# Mutational analysis of a minibinder designed against L-rhamnose mutarotase

The target is L-rhamnose mutarotase from an unclassified Pseudoclavibacter, possibly a single domain of it: MAGPFCMPGVALPRGAISLAFEYGSYRWSPSSRRDACCSPRGALDATLTMRVALHSEIKPGSIEGYRASHAVVPDEIMAAFDRVGIRSWTIFRSGHRLFHDVICDDWDAAIAALDVDPANARWQEDIGRFVELYRDSDGEEGFSPLELVWDLEVQKRGG

The starting design is a 67-residue minibinder: QSYSERVRRLFRILIRLIKRVGKARIDIEQDPRDPDWYDVTVYVGGRDIPVYASREDLQEFLRELLA

Co-folded model of the target and the binder:
């Protein structure tokens, strides 16, 4: 049995440190917040962008509140979207129904990262006053991407 | 779902992404005001993903990533 300093986990260094992971190999180094990123920003964009559609509904009496809250979305939210790879997010309204069209690098990663982001937590609390729920493709309550039925560009590419 | 559960979910997703991409950098800094917590930034696929994580969650992330 390993002791506390030999627990099955990586011993965490004091202060700032970086781990560089490369194809199953790794290296620790003193951290520098100005070190270059391991991957170019644009390479992932060309091969991994995806479209996600969502359906949410506005609470009774809350259309104007929802519209007003989205007149100017906070800069910290736009910065968070950029960090997590959300490229565009468009919202259309039909009555109390909202239809979201999102382009992003990786939806699961983006949502998971936003789910621990304090700026997003404040934002979701603010707009939660106006949002009733999300619905899935079967119309049941749930935060789940809608089924993609057809995409012209995917068909053009032979996908 | 607790904050820690959300962090662990994010870390599992990040491990899959890191192994798919094959390259990442993880910057780790202990919070000087709360030594059981860490400011972590994961750079993968041209994105920087910040995570504020407990010691236990960060240790498990690294253990799984480096296994």
């Amino acid at each position: 049995m390993a002791g506390p300093f030999c627990m099955p986990g990586v011993a965490l260094p004091r202060g700032a440190i970086s781990l560089a992971f490369e194809y199953g190999s790794y290296r620790w180094s003193p951290s520098s917040r100005r070190d270059a990123c391991c991957s170019p920003r644009g390479a992932l964009d060309a091969t991994l962008t995806m479209r996600v559609a969502l359906h949410s509904e506005i609470k009774p009496g809350s259309i104007e509140g929802y519209r007003a809250s989205h007149a100017v979305v906070p800069d910290e939210i736009m910065a968070a979207f950029d960090r997590v790879g959300i490229r565009s997010w468009t919202i259309f309204r039909s009555g109390h129904r909202l239809f979201h069209d999102v382009i992003c690098d990786d939806w699961d990663a983006a949502i998971a990262a936003l789910d621990v982001d304090p700026a997003n937590a404040r934002w979701q609390e603010d707009i939660g006053r106006f949002v009733e729920l999300y619905r899935d493709s079967d119309g049941e309550e749930g935060f789940s991407p809608l089924e993609l039925v057809w995409d012209l560009e995917v068909q053009k590419r032979g996908g | 779902q607790s904050y820690s559960e959300r962090v662990r979910r994010l870390f599992r997703i990040l491990i899959r992404l890191i192994k798919r991409v094959g390259k990442a950098r993880i910057d780790i800094e202990q919070d000087p005001r709360d030594p059981d917590w860490y400011d972590v930034t994961v750079y993968v696929g041209g994105r920087d993903i910040p995570v504020y994580a407990s010691r236990e969650d960060l240790q498990e992330f690294l253990r799984e990533l480096l296994a």

The site centres on the target's strand from A16 to E22, which pairs with the binder's first strand. The binder's first helix lies against the target helix spanning D108 to V116, its third strand approaches target R83 and V84, and its second helix covers target L12, F21 and W28.

All structures and binding effects described here are computed, not measured. Each candidate is made from the baseline, the best design so far, and compared with it.

## Y38F + R63I

The predicted effect of Y38F + R63I is neutral. Binder residue 38 rests on target L12 with or without its hydroxyl, while residue 63 only grazes target V10 as arginine, and P8 and V10 as isoleucine. The baseline stays.

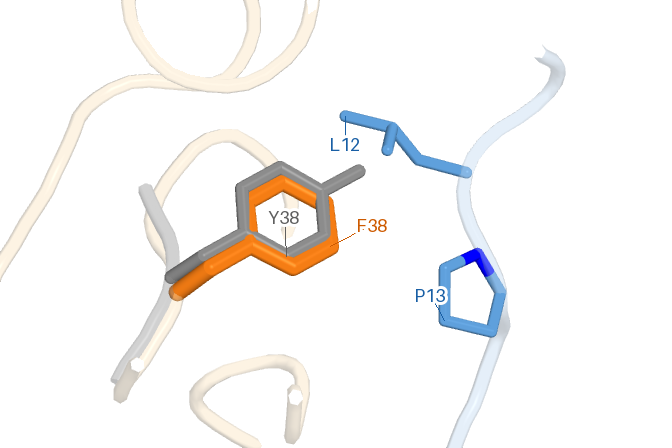
Y38F near target L12 and P13, with the old side chain gray, the new one orange and target residues blue. Each close-up shows one of several predicted models, with close polar atoms joined by dashes; the text follows the consensus of the predictions, so the two can differ.

## E29S + I49T

E29S + I49T has a negative predicted effect. Binder E29 lies against target A16, and binder I49 against target V84 and A113. The candidate has no reliable pose. A smaller, polar threonine may suit that nonpolar patch poorly, but neither mutation is isolated.

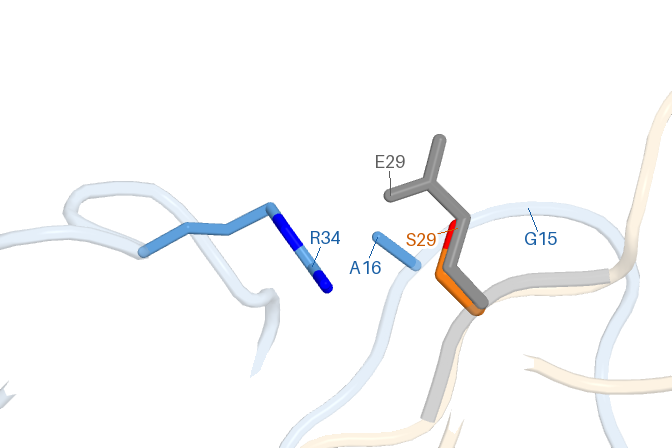
E29S with target G15, A16 and R34.

## R25K + E29D

R25K + E29D makes little predicted difference. Binder R25 hydrogen-bonds to the backbone of target S32 and A36, whereas lysine merely brushes the area, so those bonds appear dispensable. Binder D29 keeps the contact with target A16.

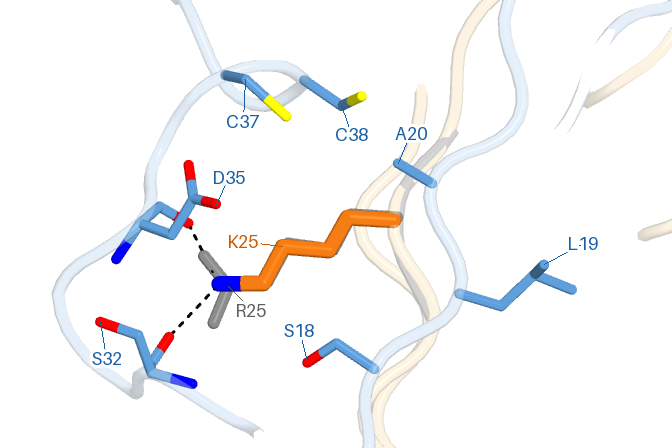
R25K with nearby target residues, including S18, L19, S32 and C38.

## Q1R

For Q1R the predicted effect is neutral. Arginine turns a glancing contact with target D115 into a salt bridge, but an ion pair at the binder's exposed terminus probably adds little, and it is not retained.

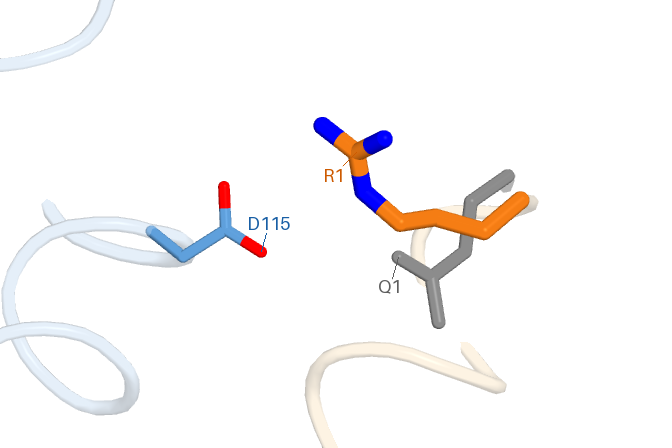
Q1R beside target D115.

## R6E

R6E has a strongly negative predicted effect. In the binder's first helix, R6 packs against target D115, forms a salt bridge with it and hydrogen-bonds to its backbone. Glutamate cannot donate that bond and would face a like charge, which plausibly explains why no dependable pose emerges.

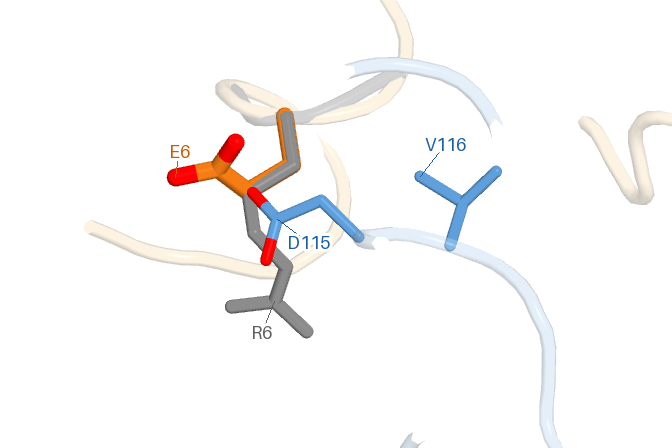
R6E laid onto the earlier design's pose, with target D115 and V116.

## L10W + L65A

With L10W + L65A, the predicted effect is strongly negative. Binder L10 fits against target A112 and A113, and binder L65 against target F21. The candidate's placement is uncertain: tryptophan may crowd the alanines, alanine may leave the aromatic ring uncovered, or both.

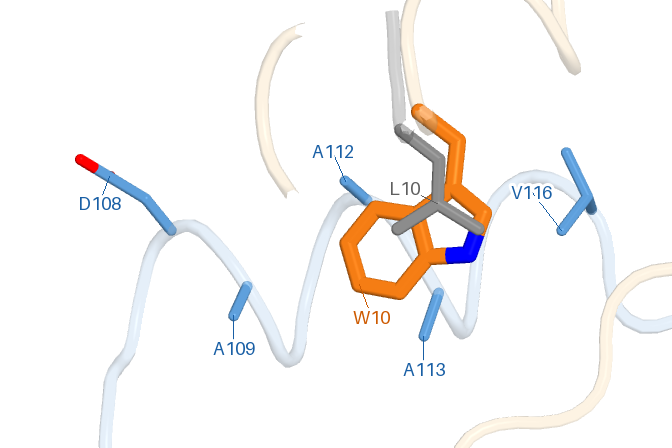
L10W against target D108, A109, A112, A113 and V116.

## I26Y + D27L

The predicted effect of I26Y + D27L is negative. Both mutations lie in the binder's pairing strand, where I26 makes a backbone hydrogen bond and a packing contact with target L19, and D27 hydrogen-bonds to target S18. Added bulk and a lost polar group could each disturb the pairing, though no trustworthy pose is available to show this.

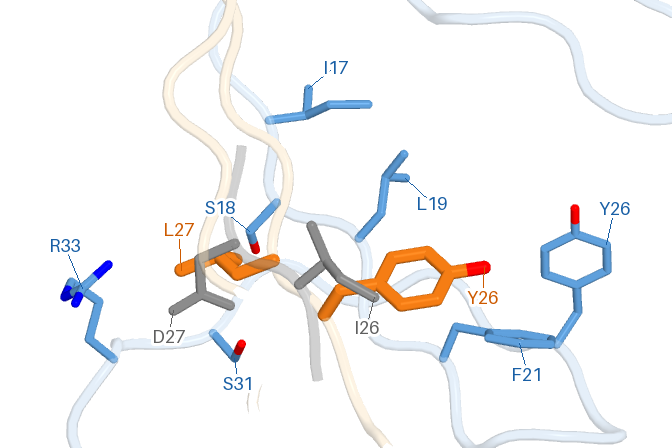
I26Y + D27L among target residues including I17, S18, L19 and F21.

## E29R + L65K

E29R + L65K is strongly negative in its predicted effect and yields no reliable pose. Binder position 29 reverses its charge beside target A16, and a charged lysine replaces the leucine on target F21. Both candidates lacking binder L65 fare very poorly, which implicates that hydrophobic contact without isolating it.

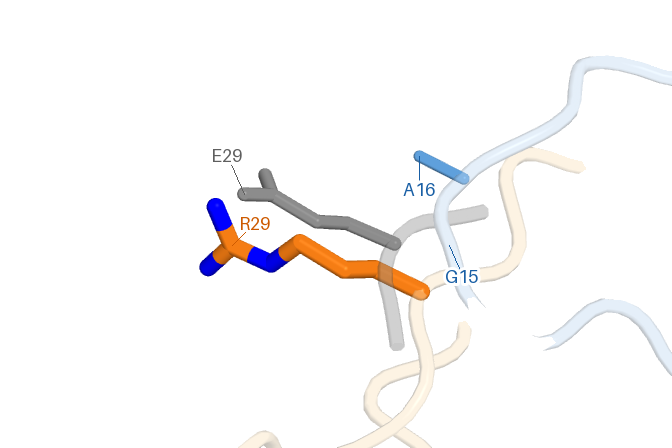
E29R near target G15 and A16.

## E29F + L58V

E29F + L58V is predicted to be neutral. Binder F29 keeps target A16 and reaches R33, while the shorter V58 loses target L12. Binder V51 also gains target V116. The gains and the loss may cancel, and the starting design remains the baseline.

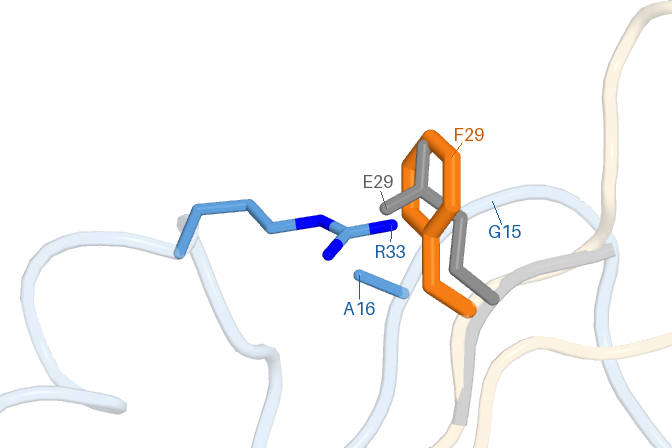
E29F with target G15, A16 and R33.

## R25E + D48T

R25E + D48T has a positive predicted effect and becomes the baseline. Binder E25 gives up the arginine's hydrogen bonds and only skims target L19 and C37. Binder T48 still packs against target R83 and adds a backbone hydrogen bond to it, perhaps because threonine favors strand geometry.

Next door, binder R47 settles on target V84, losing both its salt bridge with D105 and its unfavorable proximity to R87. This rearrangement may explain the gain, but neither mutation can be credited alone.

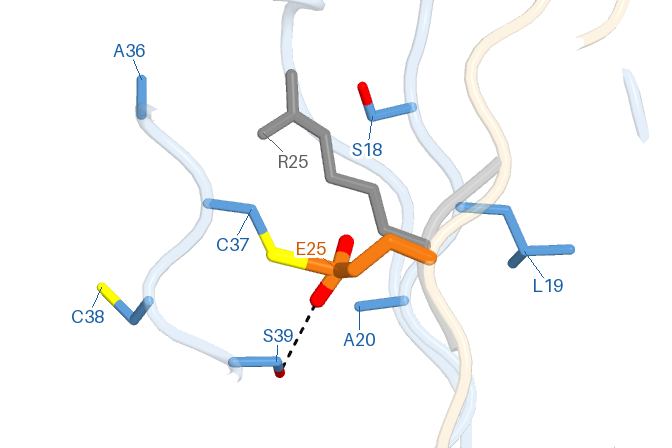
R25E with target S18 to A20 and A36 to S39.

## I49L

The predicted effect of I49L is negative. Binder residue 49 shifts from target A113 to V84, and binder T48 loses its packing and hydrogen bond with target R83. Binder R47 regains target D105, while L62 loses target F5. Isoleucine's branching near the backbone may hold the third strand in a way leucine cannot.

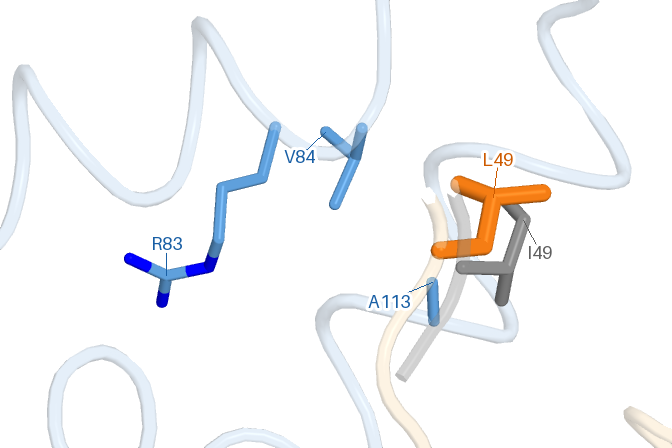
I49L with target R83, V84 and A113.

## R20Y + V21I

For R20Y + V21I, the prediction is a negative effect. Tyrosine removes binder R20's salt bridge with target D106 and finds no stable replacement. Binder residue 21 remains marginal to target Y23, and L62 loses target F5. The missing ion pair is the likeliest cause.

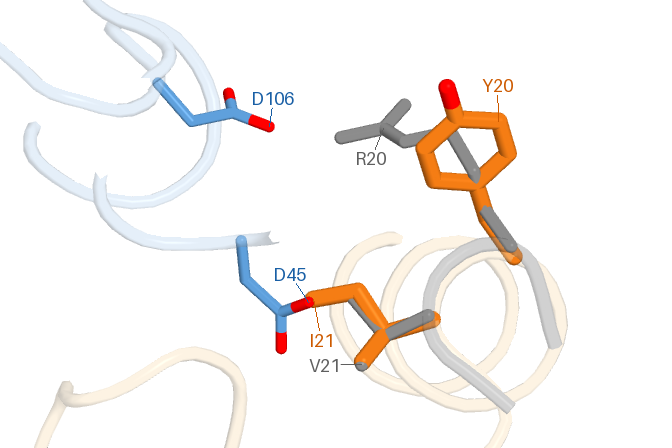
R20Y + V21I with target D45 and D106.

## A24Y + Y38F

A24Y + Y38F produces a negative predicted effect. The pose shifts, and binder residues 24 and 26 lose their backbone hydrogen bonds to target F21 and L19. Binder I18, K23 and F38 also come away from target F21, E22 and L12, respectively. Since Y38F was tolerated in an earlier pair, the bulky tyrosine at 24 probably pries the strands apart.

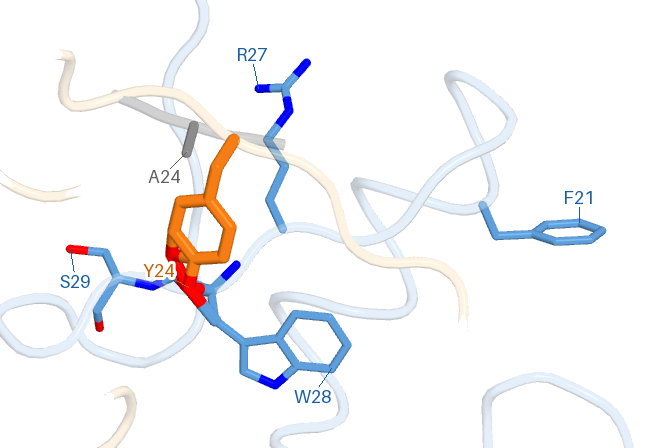
A24Y with target F21, R27, W28 and S29.

## R6H + R9N

The predicted effect of R6H + R9N is strongly negative. In this baseline, binder R6 rests against target D115 and binder R9 grazes target A112. The candidate cannot be placed with confidence. As with R6E, losing a long, positive side chain beside the aspartate may be responsible, although R9N could contribute.

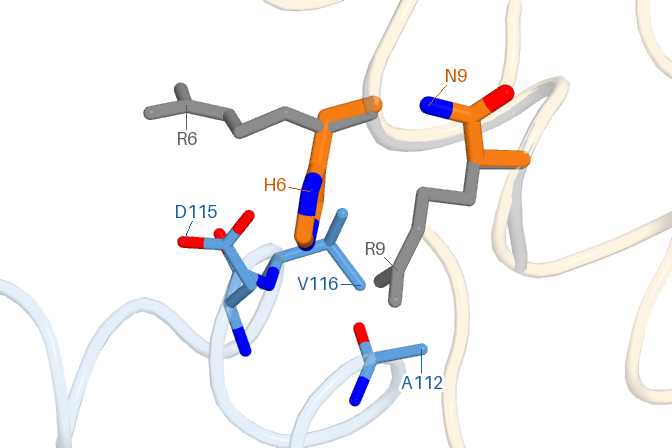
R6H + R9N laid onto the earlier design's pose, with target A112, D115 and V116.

## R47M

R47M has a strongly positive predicted effect and is carried forward as the baseline. Where the binder's arginine packs only against target V84, methionine also reaches G85 and D105. Its flexible, uncharged chain seems to fit this surface without bringing positive charge near target R83 and R87. Elsewhere, binder K23 gains a salt bridge with target E22, and L62 loses target F5.

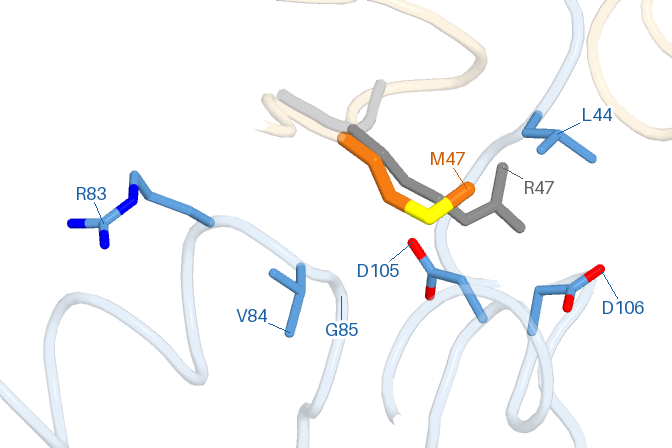
R47M among target residues including V84, G85 and D105.

## Q1W + M47F

With Q1W + M47F the predicted effect is strongly negative. Binder F47 leaves target V84 and G85 to lie against D105, D106 and A109, while binder I49 picks up V84. Binder W1 has no lasting contact, and R6 loses its hydrogen bond to the target D115 backbone. The rigid ring may fit less well than methionine, but Q1W could share the blame.

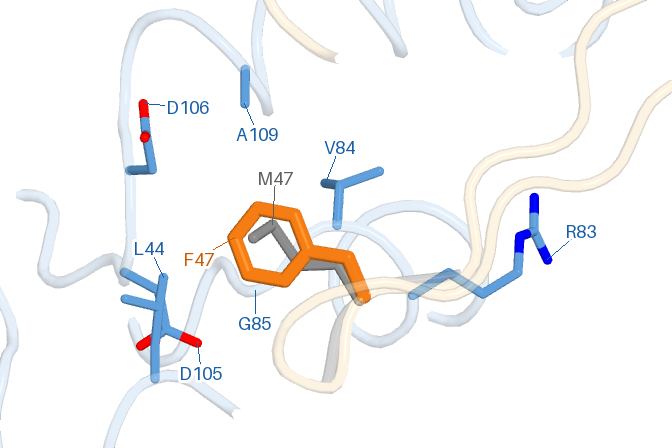
M47F among target residues including V84, G85, D105, D106 and A109.

## R6D + L62M

R6D + L62M gives a negative predicted effect. Binder D6 only brushes target D115 and V116, losing the arginine's salt bridge, hydrogen bond and packing. Binder M62 keeps target W28 and adds L19, which binder L66 relinquishes. The charge reversal is the more probable cause, consistent with R6E.

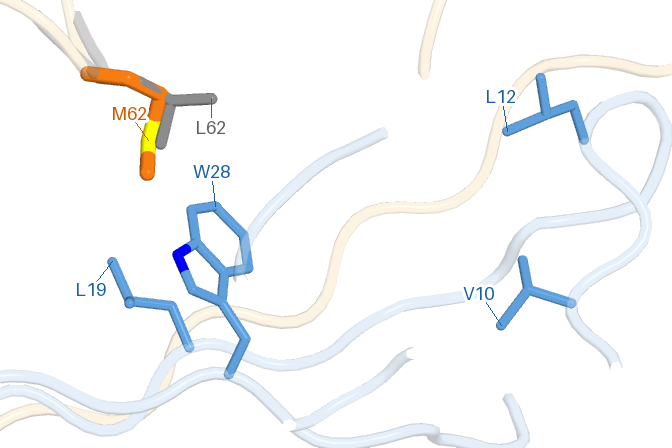
L62M with target V10, L12, L19 and W28.

## The final design: R25E + R47M + D48T

The best design carries R25E + R47M + D48T. It is predicted to be far better than the start, and its interface is modelled with confidence: QSYSERVRRLFRILIRLIKRVGKAEIDIEQDPRDPDWYDVTVYVGGMTIPVYASREDLQEFLRELLA

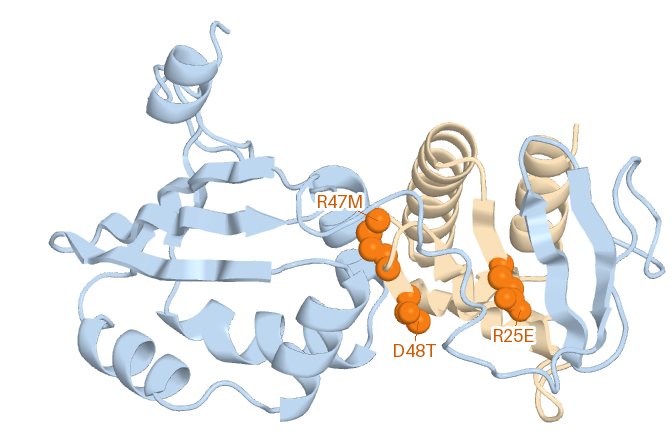
The final complex, with the target pale blue, the binder pale orange and the side chains that differ from the start as orange spheres.

## What the target wants from a binder

The predictions favor intact strand pairing, with binder A24, I26 and I28 bonded to the backbone of target F21, L19 and I17. Binder position 24 appears to need a small side chain, and 26 and 27 are best kept as isoleucine and aspartate. Position 29 is more permissive, accepting aspartate or phenylalanine in the pairs tested.

In the binder's first helix, the predictions favor arginine at 6 and 20, facing target D115 and D106, and leucine at 10 against target A112 and A113. In its second helix, they favor retaining the leucines that cover target W28 and F21, especially L65. In its third strand, they prefer flexible, uncharged methionine at 47 on target V84 and G85, threonine at 48 beside target R83, and isoleucine at 49 on target A113. The evidence for threonine comes only from its combination with R25E.

The changes to avoid are acidic residues facing target D115, leucine at binder position 49 and, less certainly, aromatic bulk at binder positions 10, 24, 26 and 47. An extra salt bridge at the binder's terminus brings no predicted benefit.